The target is a glutathione S-transferase family protein from cyanobacteria (Cyanophyceae), and the sequence used here may represent a single domain. Its binding site is a largely hydrophobic surface of helices, bordered by loops.

Target sequence: MNQWVLFANATLGLGLFLEDRRDREMPRLLTPLNDILSEQPFLTGSELTVADVAVASYLYFAKLLLPIDFSDYPAVESYLERLSQRPAFRKTLGQR

The binder is a nanobody, numbered sequentially along its chain rather than by an antibody scheme.

Starting sequence: QVQLVETGGGLVQAGGSLRLSCAASGSTSGIDLVGWFRQAPGKEREFVATIVWSDGTAYYADSVKGRFTISRDNGKNMVYLQMHSLKPEDTAIYYCAALEIVLDDDPYWGVYWGQGTQVTVSS

In silico complex, binder last:
Amino acid sequence: MNQWVLFANATLGLGLFLEDRRDREMPRLLTPLNDILSEQPFLTGSELTVADVAVASYLYFAKLLLPIDFSDYPAVESYLERLSQRPAFRKTLGQR
Amino acid sequence: QVQLVETGGGLVQAGGSLRLSCAASGSTSGIDLVGWFRQAPGKEREFVATIVWSDGTAYYADSVKGRFTISRDNGKNMVYLQMHSLKPEDTAIYYCAALEIVLDDDPYWGVYWGQGTQVTVSS
Repeated sequence: MNQWVLFANATLGLGLFLEDRRDREMPRLLTPLNDILSEQPFLTGSELTVADVAVASYLYFAKLLLPIDFSDYPAVESYLERLSQRPAFRKTLGQR
Repeated sequence: QVQLVETGGGLVQAGGSLRLSCAASGSTSGIDLVGWFRQAPGKEREFVATIVWSDGTAYYADSVKGRFTISRDNGKNMVYLQMHSLKPEDTAIYYCAALEIVLDDDPYWGVYWGQGTQVTVSS
């Protein structure tokens, strides 16, 4: 299994969705992501890969469904915006 | 093209039980994760529980741990939330949401929502 896919499924889901852990876990998880994405457009370099789809989908899912704020992680926010505009992000049925 | 329909909500006395169902229809092969969320009047939406579609791994909010159980039946495309020891604080509209991830030659992702089912726990 791709380590980025495992990270998304096992680590981001747990750290962001559990309210009592979120304050501790969010900086631990998002600071390294923000650092990487401050230096390159995608997680593995200059090109979109399945790692980006897996990681970004969990981040987007959490942002849409939970009252959380990524404003302390501007590179992550910019990244999600860039990806949400691509054809690979095809639909959000039932937009709120 | 996934549609989600929640059922099983209703009025129940404190200490009682309910089982919520989320039926998924359409092209369900890309569903990666299904979750239950709830929103009480005047409050922010809150995570309740989630289940990984492929292997059934479940995660719970601390406020429901030990009282609620999320499960799936992939043969019927169903996700359930079994709720026990219900409290008035559990009163909310409960939503099912699904994360679709497709990692083939044309990768994409999306989020689908149900319309919600009301759970009311009376004292």

At the start, the binder's CDR3 loop covers the target's helical stretch from V50 to L65 and reaches a loop near the C-terminus, around A88 and F89. Binder framework residues F37, F47 and W113 extend the interface, while CDR1 meets target Y58 and F61 and CDR2 meets target L14.

All structures and binding effects here are model predictions, and experiments might show something different. Each trial mutates the working design, the best sequence found up to that point, and is compared with it.

## Trial 1: L99V

L99V is predicted to weaken affinity for the target. Binder L99, in CDR3, lies against target S57, Y58 and F61. Valine is shorter and branches next to the backbone, so it may fail to reach across this patch. The variant cannot be placed reliably on the target, leaving that explanation untested. Leucine stays.

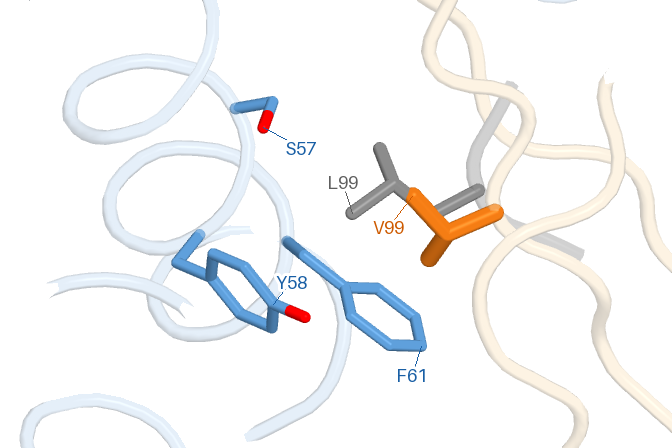
L99V beside target S57, Y58 and F61, with the old side chain in gray, the new one in orange and target residues in blue. These views use one predicted model apiece and draw its polar contacts as dashes; the text counts only contacts that most of the models share.

## Trial 2: W109F

For the W109F variant, we would expect stronger binding than the working design's. In CDR3, tryptophan and phenylalanine both contact target V53, A56, S57, Y60 and F89. A backbone hydrogen bond to target A88 disappears, as does a potentially repulsive approach between binder R45 and target R96. The smaller ring may sit more comfortably in this mostly nonpolar pocket, although the contacts do not settle the cause. W109F joins the working design.

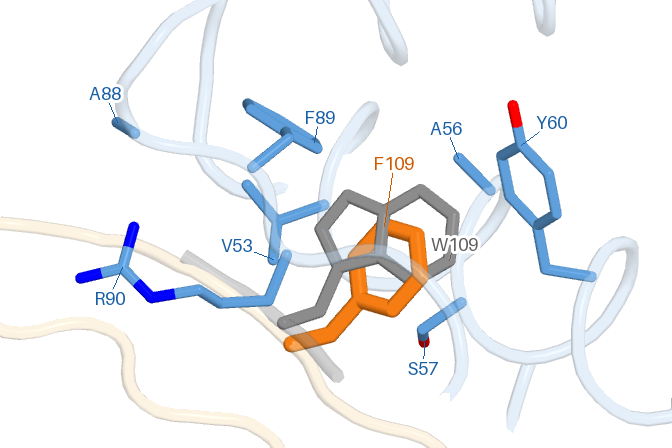
W109F among target V53, A56, S57, Y60, A88, F89 and R90.

## Trial 3: F109L and Y112M

Together, F109L and Y112M fall far short of the working design in predicted binding. Binder F109 occupies the pocket just described, whereas Y112, later in CDR3, has no consistent partner on the target at this stage. Losing the broad ring at 109 is a plausible cause, but the paired mutations cannot be separated, and the variant has no dependable bound structure. Neither is kept.

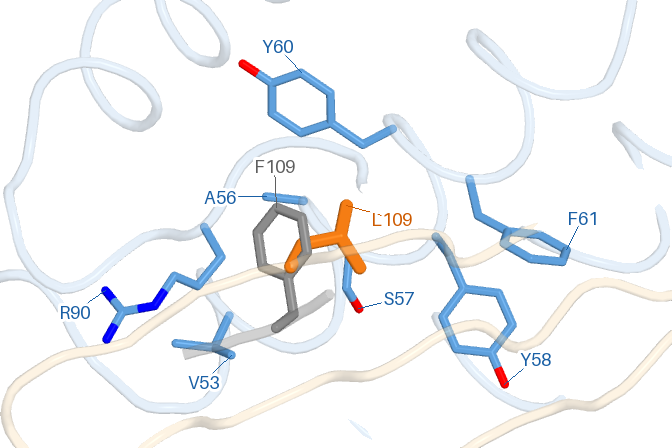
F109L, superimposed on the earlier design's pose, near target V53, A56, S57, Y60 and F61.

## Trial 4: Y59H and A98L

With Y59H and A98L, the model expects binding to rise. In CDR2, histidine preserves the tyrosine's contact with target L14 using a smaller ring. In CDR3, leucine only grazes target F61, as alanine did. These nearly unchanged contacts do not explain the gain, and neither mutation can be credited alone. Both are carried forward.

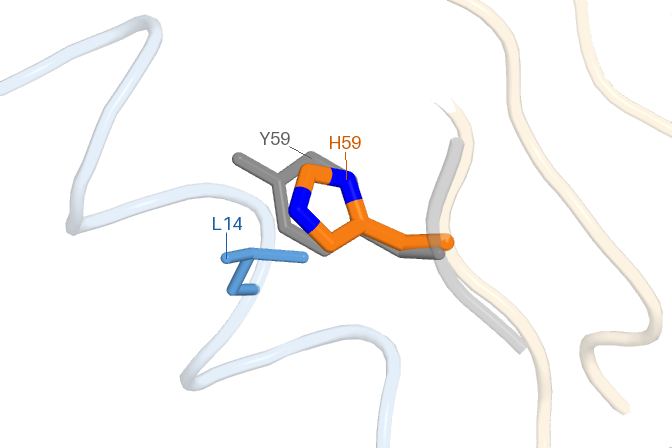
Y59H beside target L14.

## Trial 5: H59L and Y108Q

H59L with Y108Q is predicted to weaken affinity greatly. Binder H59 rests against target L14, while Y108 in CDR3 lightly brushes target V53 and A88. Leucine might seem a natural partner for L14, but the pair removes a ring from each binder position, and the model finds no convincing placement for the variant. Either change could be responsible, and both are discarded.

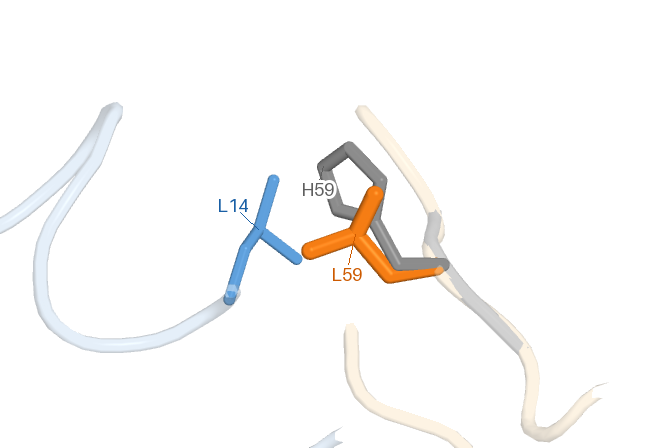
H59L, superimposed on the earlier design's pose, beside target L14.

## Trial 6: F109Y

We would expect F109Y to bind more weakly than the working design. Tyrosine retains contact with target S57, Y60 and F89 but loses V53 and A56, and binder P107 also loses V53. The only chemical addition is a hydroxyl group, which suggests that a longer, polar-tipped ring seats poorly against the nonpolar side of the pocket. Phenylalanine remains.

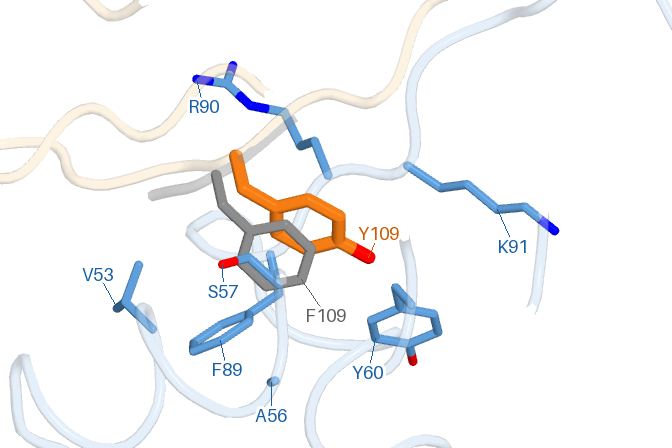
F109Y among target V53, A56, S57, Y60, F89, R90 and K91.

## Trial 7: A97D

In predicted binding, A97D underperforms the working design. At the base of CDR3, aspartate touches the same target residues as alanine, F61 and L65. Neither can compensate a charge, so the cost probably comes from shielding a carboxylate from water. Binder Q3 gains a contact with target Q95, but binder F109 and W113 lose target V53 and L64, respectively. Alanine is retained.

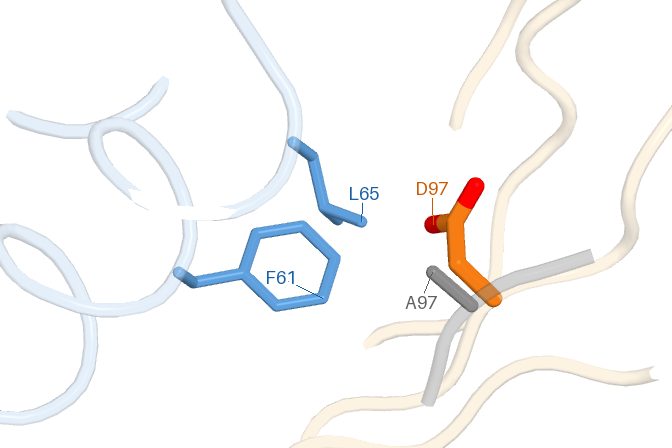
A97D beside target F61 and L65.

## Trial 8: Y112N

For Y112N, the model expects binding to fall. Both side chains make only glancing contact with T92 in the target's C-terminal loop, so the contacts offer little explanation. The tyrosine ring may help support the binder's CDR3 in a way that the small, polar asparagine cannot. The mutation is dropped.

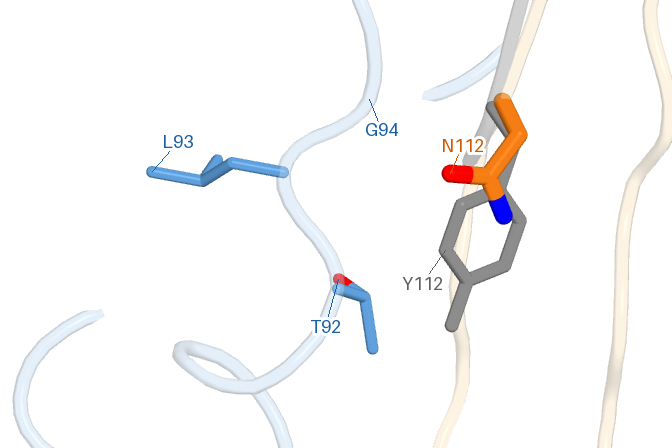
Y112N near target T92, L93 and G94.

## Trial 9: I101L

I101L is predicted to improve affinity. Isoleucine at this CDR3 position lies against target S57 and Y58, whereas leucine contacts V53 and A54, one helical turn earlier. The side chains are equal in size but branch differently. Leucine's shape apparently lets it reach a small nonpolar patch, while binder L99 already covers S57 and Y58. I101L enters the working design.

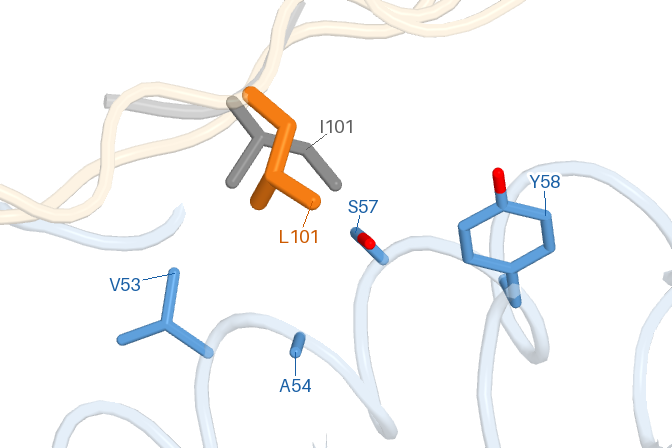
I101L beside target V53, A54, S57 and Y58.

## Trial 10: Y112E

For the Y112E variant, we would expect weaker binding than the working design's. Binder Y112 now rests against target T92, while glutamate only skims T92 and L93. Elsewhere, binder L33 loses contact with target Y58. Target R90 and K91 are close in sequence, but no salt bridge forms. As with asparagine, a polar replacement seems a poor substitute for the ring, and tyrosine stays.

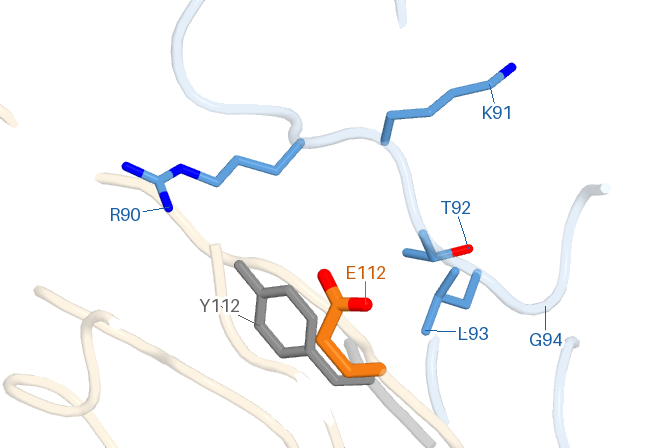
Y112E near target R90, K91, T92, L93 and G94.

## Trial 11: D32Y

D32Y roughly matches the working design in predicted binding. Binder D32, in CDR1, forms a hydrogen bond with target Y58. Tyrosine instead lies against Y58 and hydrogen-bonds to target N9. The new interactions appear to be worth about as much as the old one. With no clear gain, aspartate is kept.

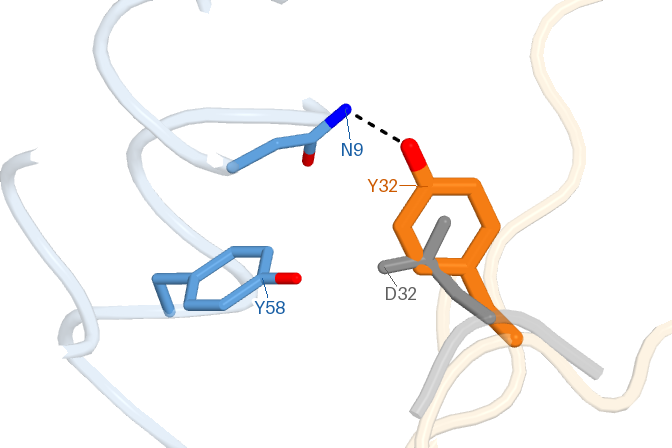
D32Y beside target N9 and Y58.

## Trial 12: P107R and V111T

With P107R and V111T, both in CDR3, the model expects binding to fall sharply. Proline contacts target V50 and V53, but arginine keeps only V50. Threonine preserves valine's contacts with target F61 and L64 and adds a backbone hydrogen bond to target T92. Meanwhile, the backbone hydrogen bond between binder F109 and target A88, present again in the working design, is lost.

Both mutations bring polar groups to hydrophobic surfaces, and removing proline may also loosen the loop. Their shares of the loss are unknown, and neither is adopted.

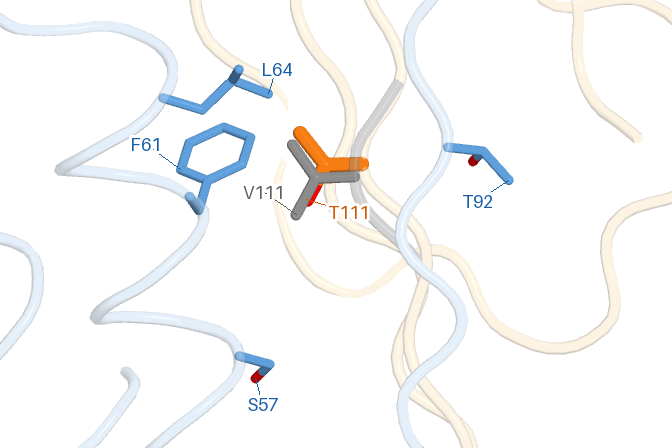
V111T near target S57, F61, L64 and T92.

## Trial 13: E100Q and F109N

E100Q with F109N is predicted to weaken affinity severely. At CDR3 position 100, neither side chain engages the target consistently. At 109, asparagine hydrogen-bonds to target S57 and touches F89 and L93, but gives up V53, A56 and Y60, along with the backbone hydrogen bonds to A88 and R90. Binder Y108 also loses target A88. Leaving the pocket underfilled is the likelier cause, although this pair does not isolate it. Both mutations are discarded.

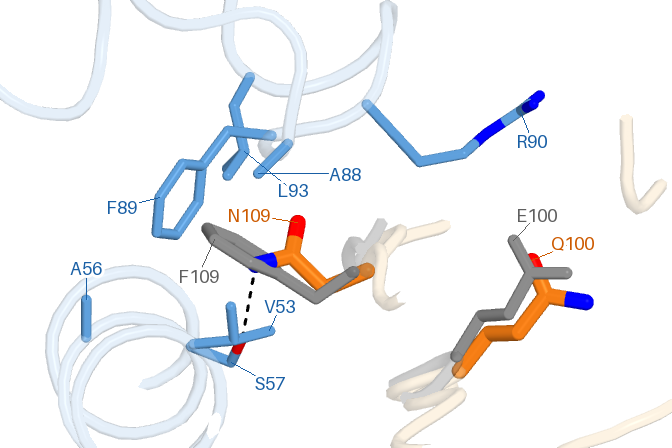
F109N and E100Q, with target V53, A56, S57, A88, F89, R90 and L93.

## Trial 14: F109W

For F109W, we would expect much weaker binding than the working design's. The restored tryptophan contacts target S57, Y60 and F89, but loses V53, A56 and the backbone hydrogen bonds to A88 and R90. It did reach V53 and A56 in the starting design, so its fit seems to depend on the surrounding sequence. In both settings the predictions prefer the more compact phenylalanine, which stays.

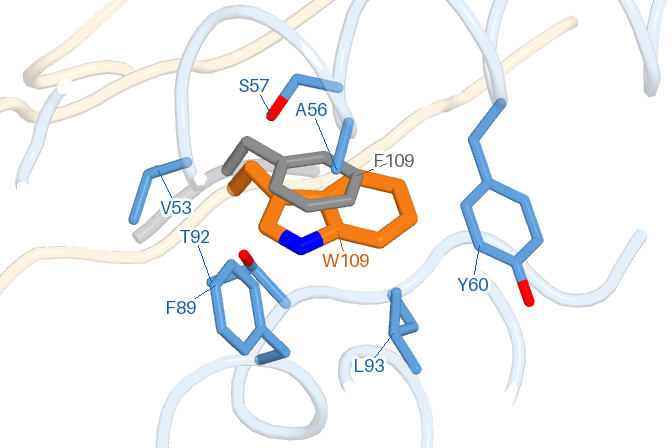
F109W among target V53, A56, S57, Y60, F89, T92 and L93.

## Trial 15: L101I and P107G

The combination of L101I and P107G trails the working design in predicted binding. Isoleucine shifts from target V53 and A54 back to S57 and Y58. Glycine gives up proline's contact with target V50 and only brushes V53 and A88, while binder L103 loses target V5. Trial 9 suggests that the reversion at 101 contributes, and glycine may add a cost in flexibility. Neither is kept.

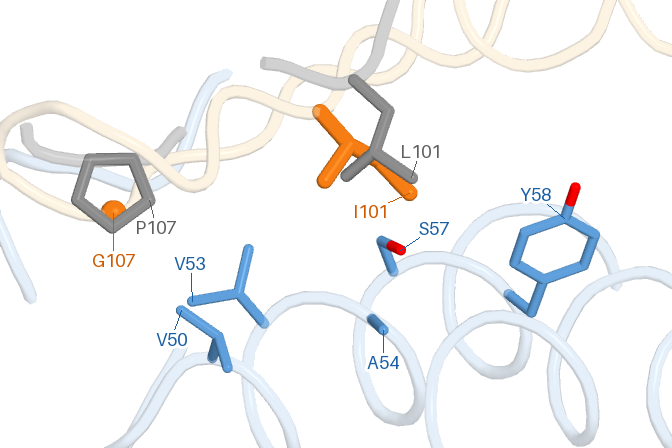
L101I and P107G near target V50, V53, A54, S57 and Y58.

## Trial 16: H59Y and L98E

With H59Y and L98E, the model expects binding to drop steeply. Binder H59 contacts target L14, and L98 just grazes target F61. The variant yields no trustworthy complex, so its new contacts are unknown. Earlier designs accommodated tyrosine at 59, which casts suspicion on the new charge at 98, but that mutation is not tested alone. The working design is unchanged.

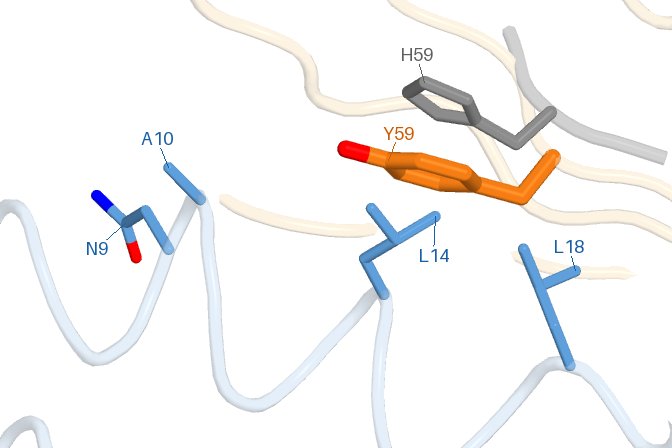
H59Y near target N9, A10, L14 and L18.

## The final design

The best design overall is the one from trial 9, carrying Y59H, A98L, I101L and W109F. It is predicted to bind far better than the starting nanobody, with moderate confidence in the modelled interface.

Final sequence: QVQLVETGGGLVQAGGSLRLSCAASGSTSGIDLVGWFRQAPGKEREFVATIVWSDGTAHYADSVKGRFTISRDNGKNMVYLQMHSLKPEDTAIYYCALLELVLDDDPYFGVYWGQGTQVTVSS

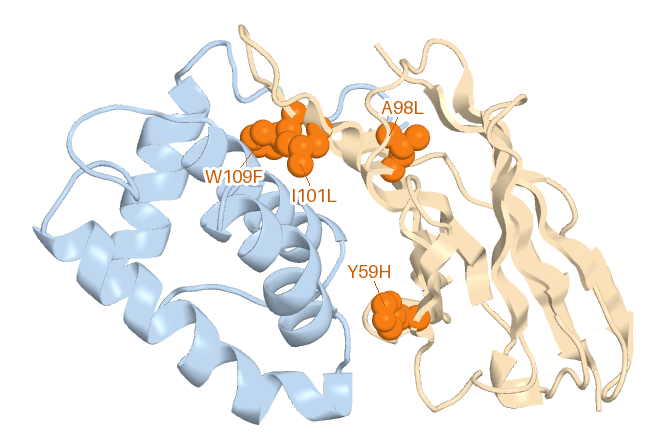
The final complex, with the target in pale blue, the binder in pale orange and side chains that differ from the start as orange spheres.

The predictions favor a binder that covers the target's helical face with closely fitted hydrophobic side chains. The clearest preference is for phenylalanine at binder position 109, in the pocket formed by target V53, A56, S57, Y60 and F89. Leucine is favored at 99, against target S57, Y58 and F61, and at 101, against V53 and A54. Binder L103, P107 and V111 extend this nonpolar cover, and framework F37, F47 and W113 complete it around target F17, L18 and F61 to L66, although none of these is tested alone.

Toward the edges, the predictions favor tyrosine at binder position 112 and support H59 and L98 as a pair, while position 32 accepts either aspartate or tyrosine. They disfavor a charge at 97 against target F61 and L65, a shorter side chain at 99, and a larger or hydroxyl-bearing ring at 109. They also caution against trading hydrophobic contact in CDR3 for polar groups, even when a new hydrogen bond forms.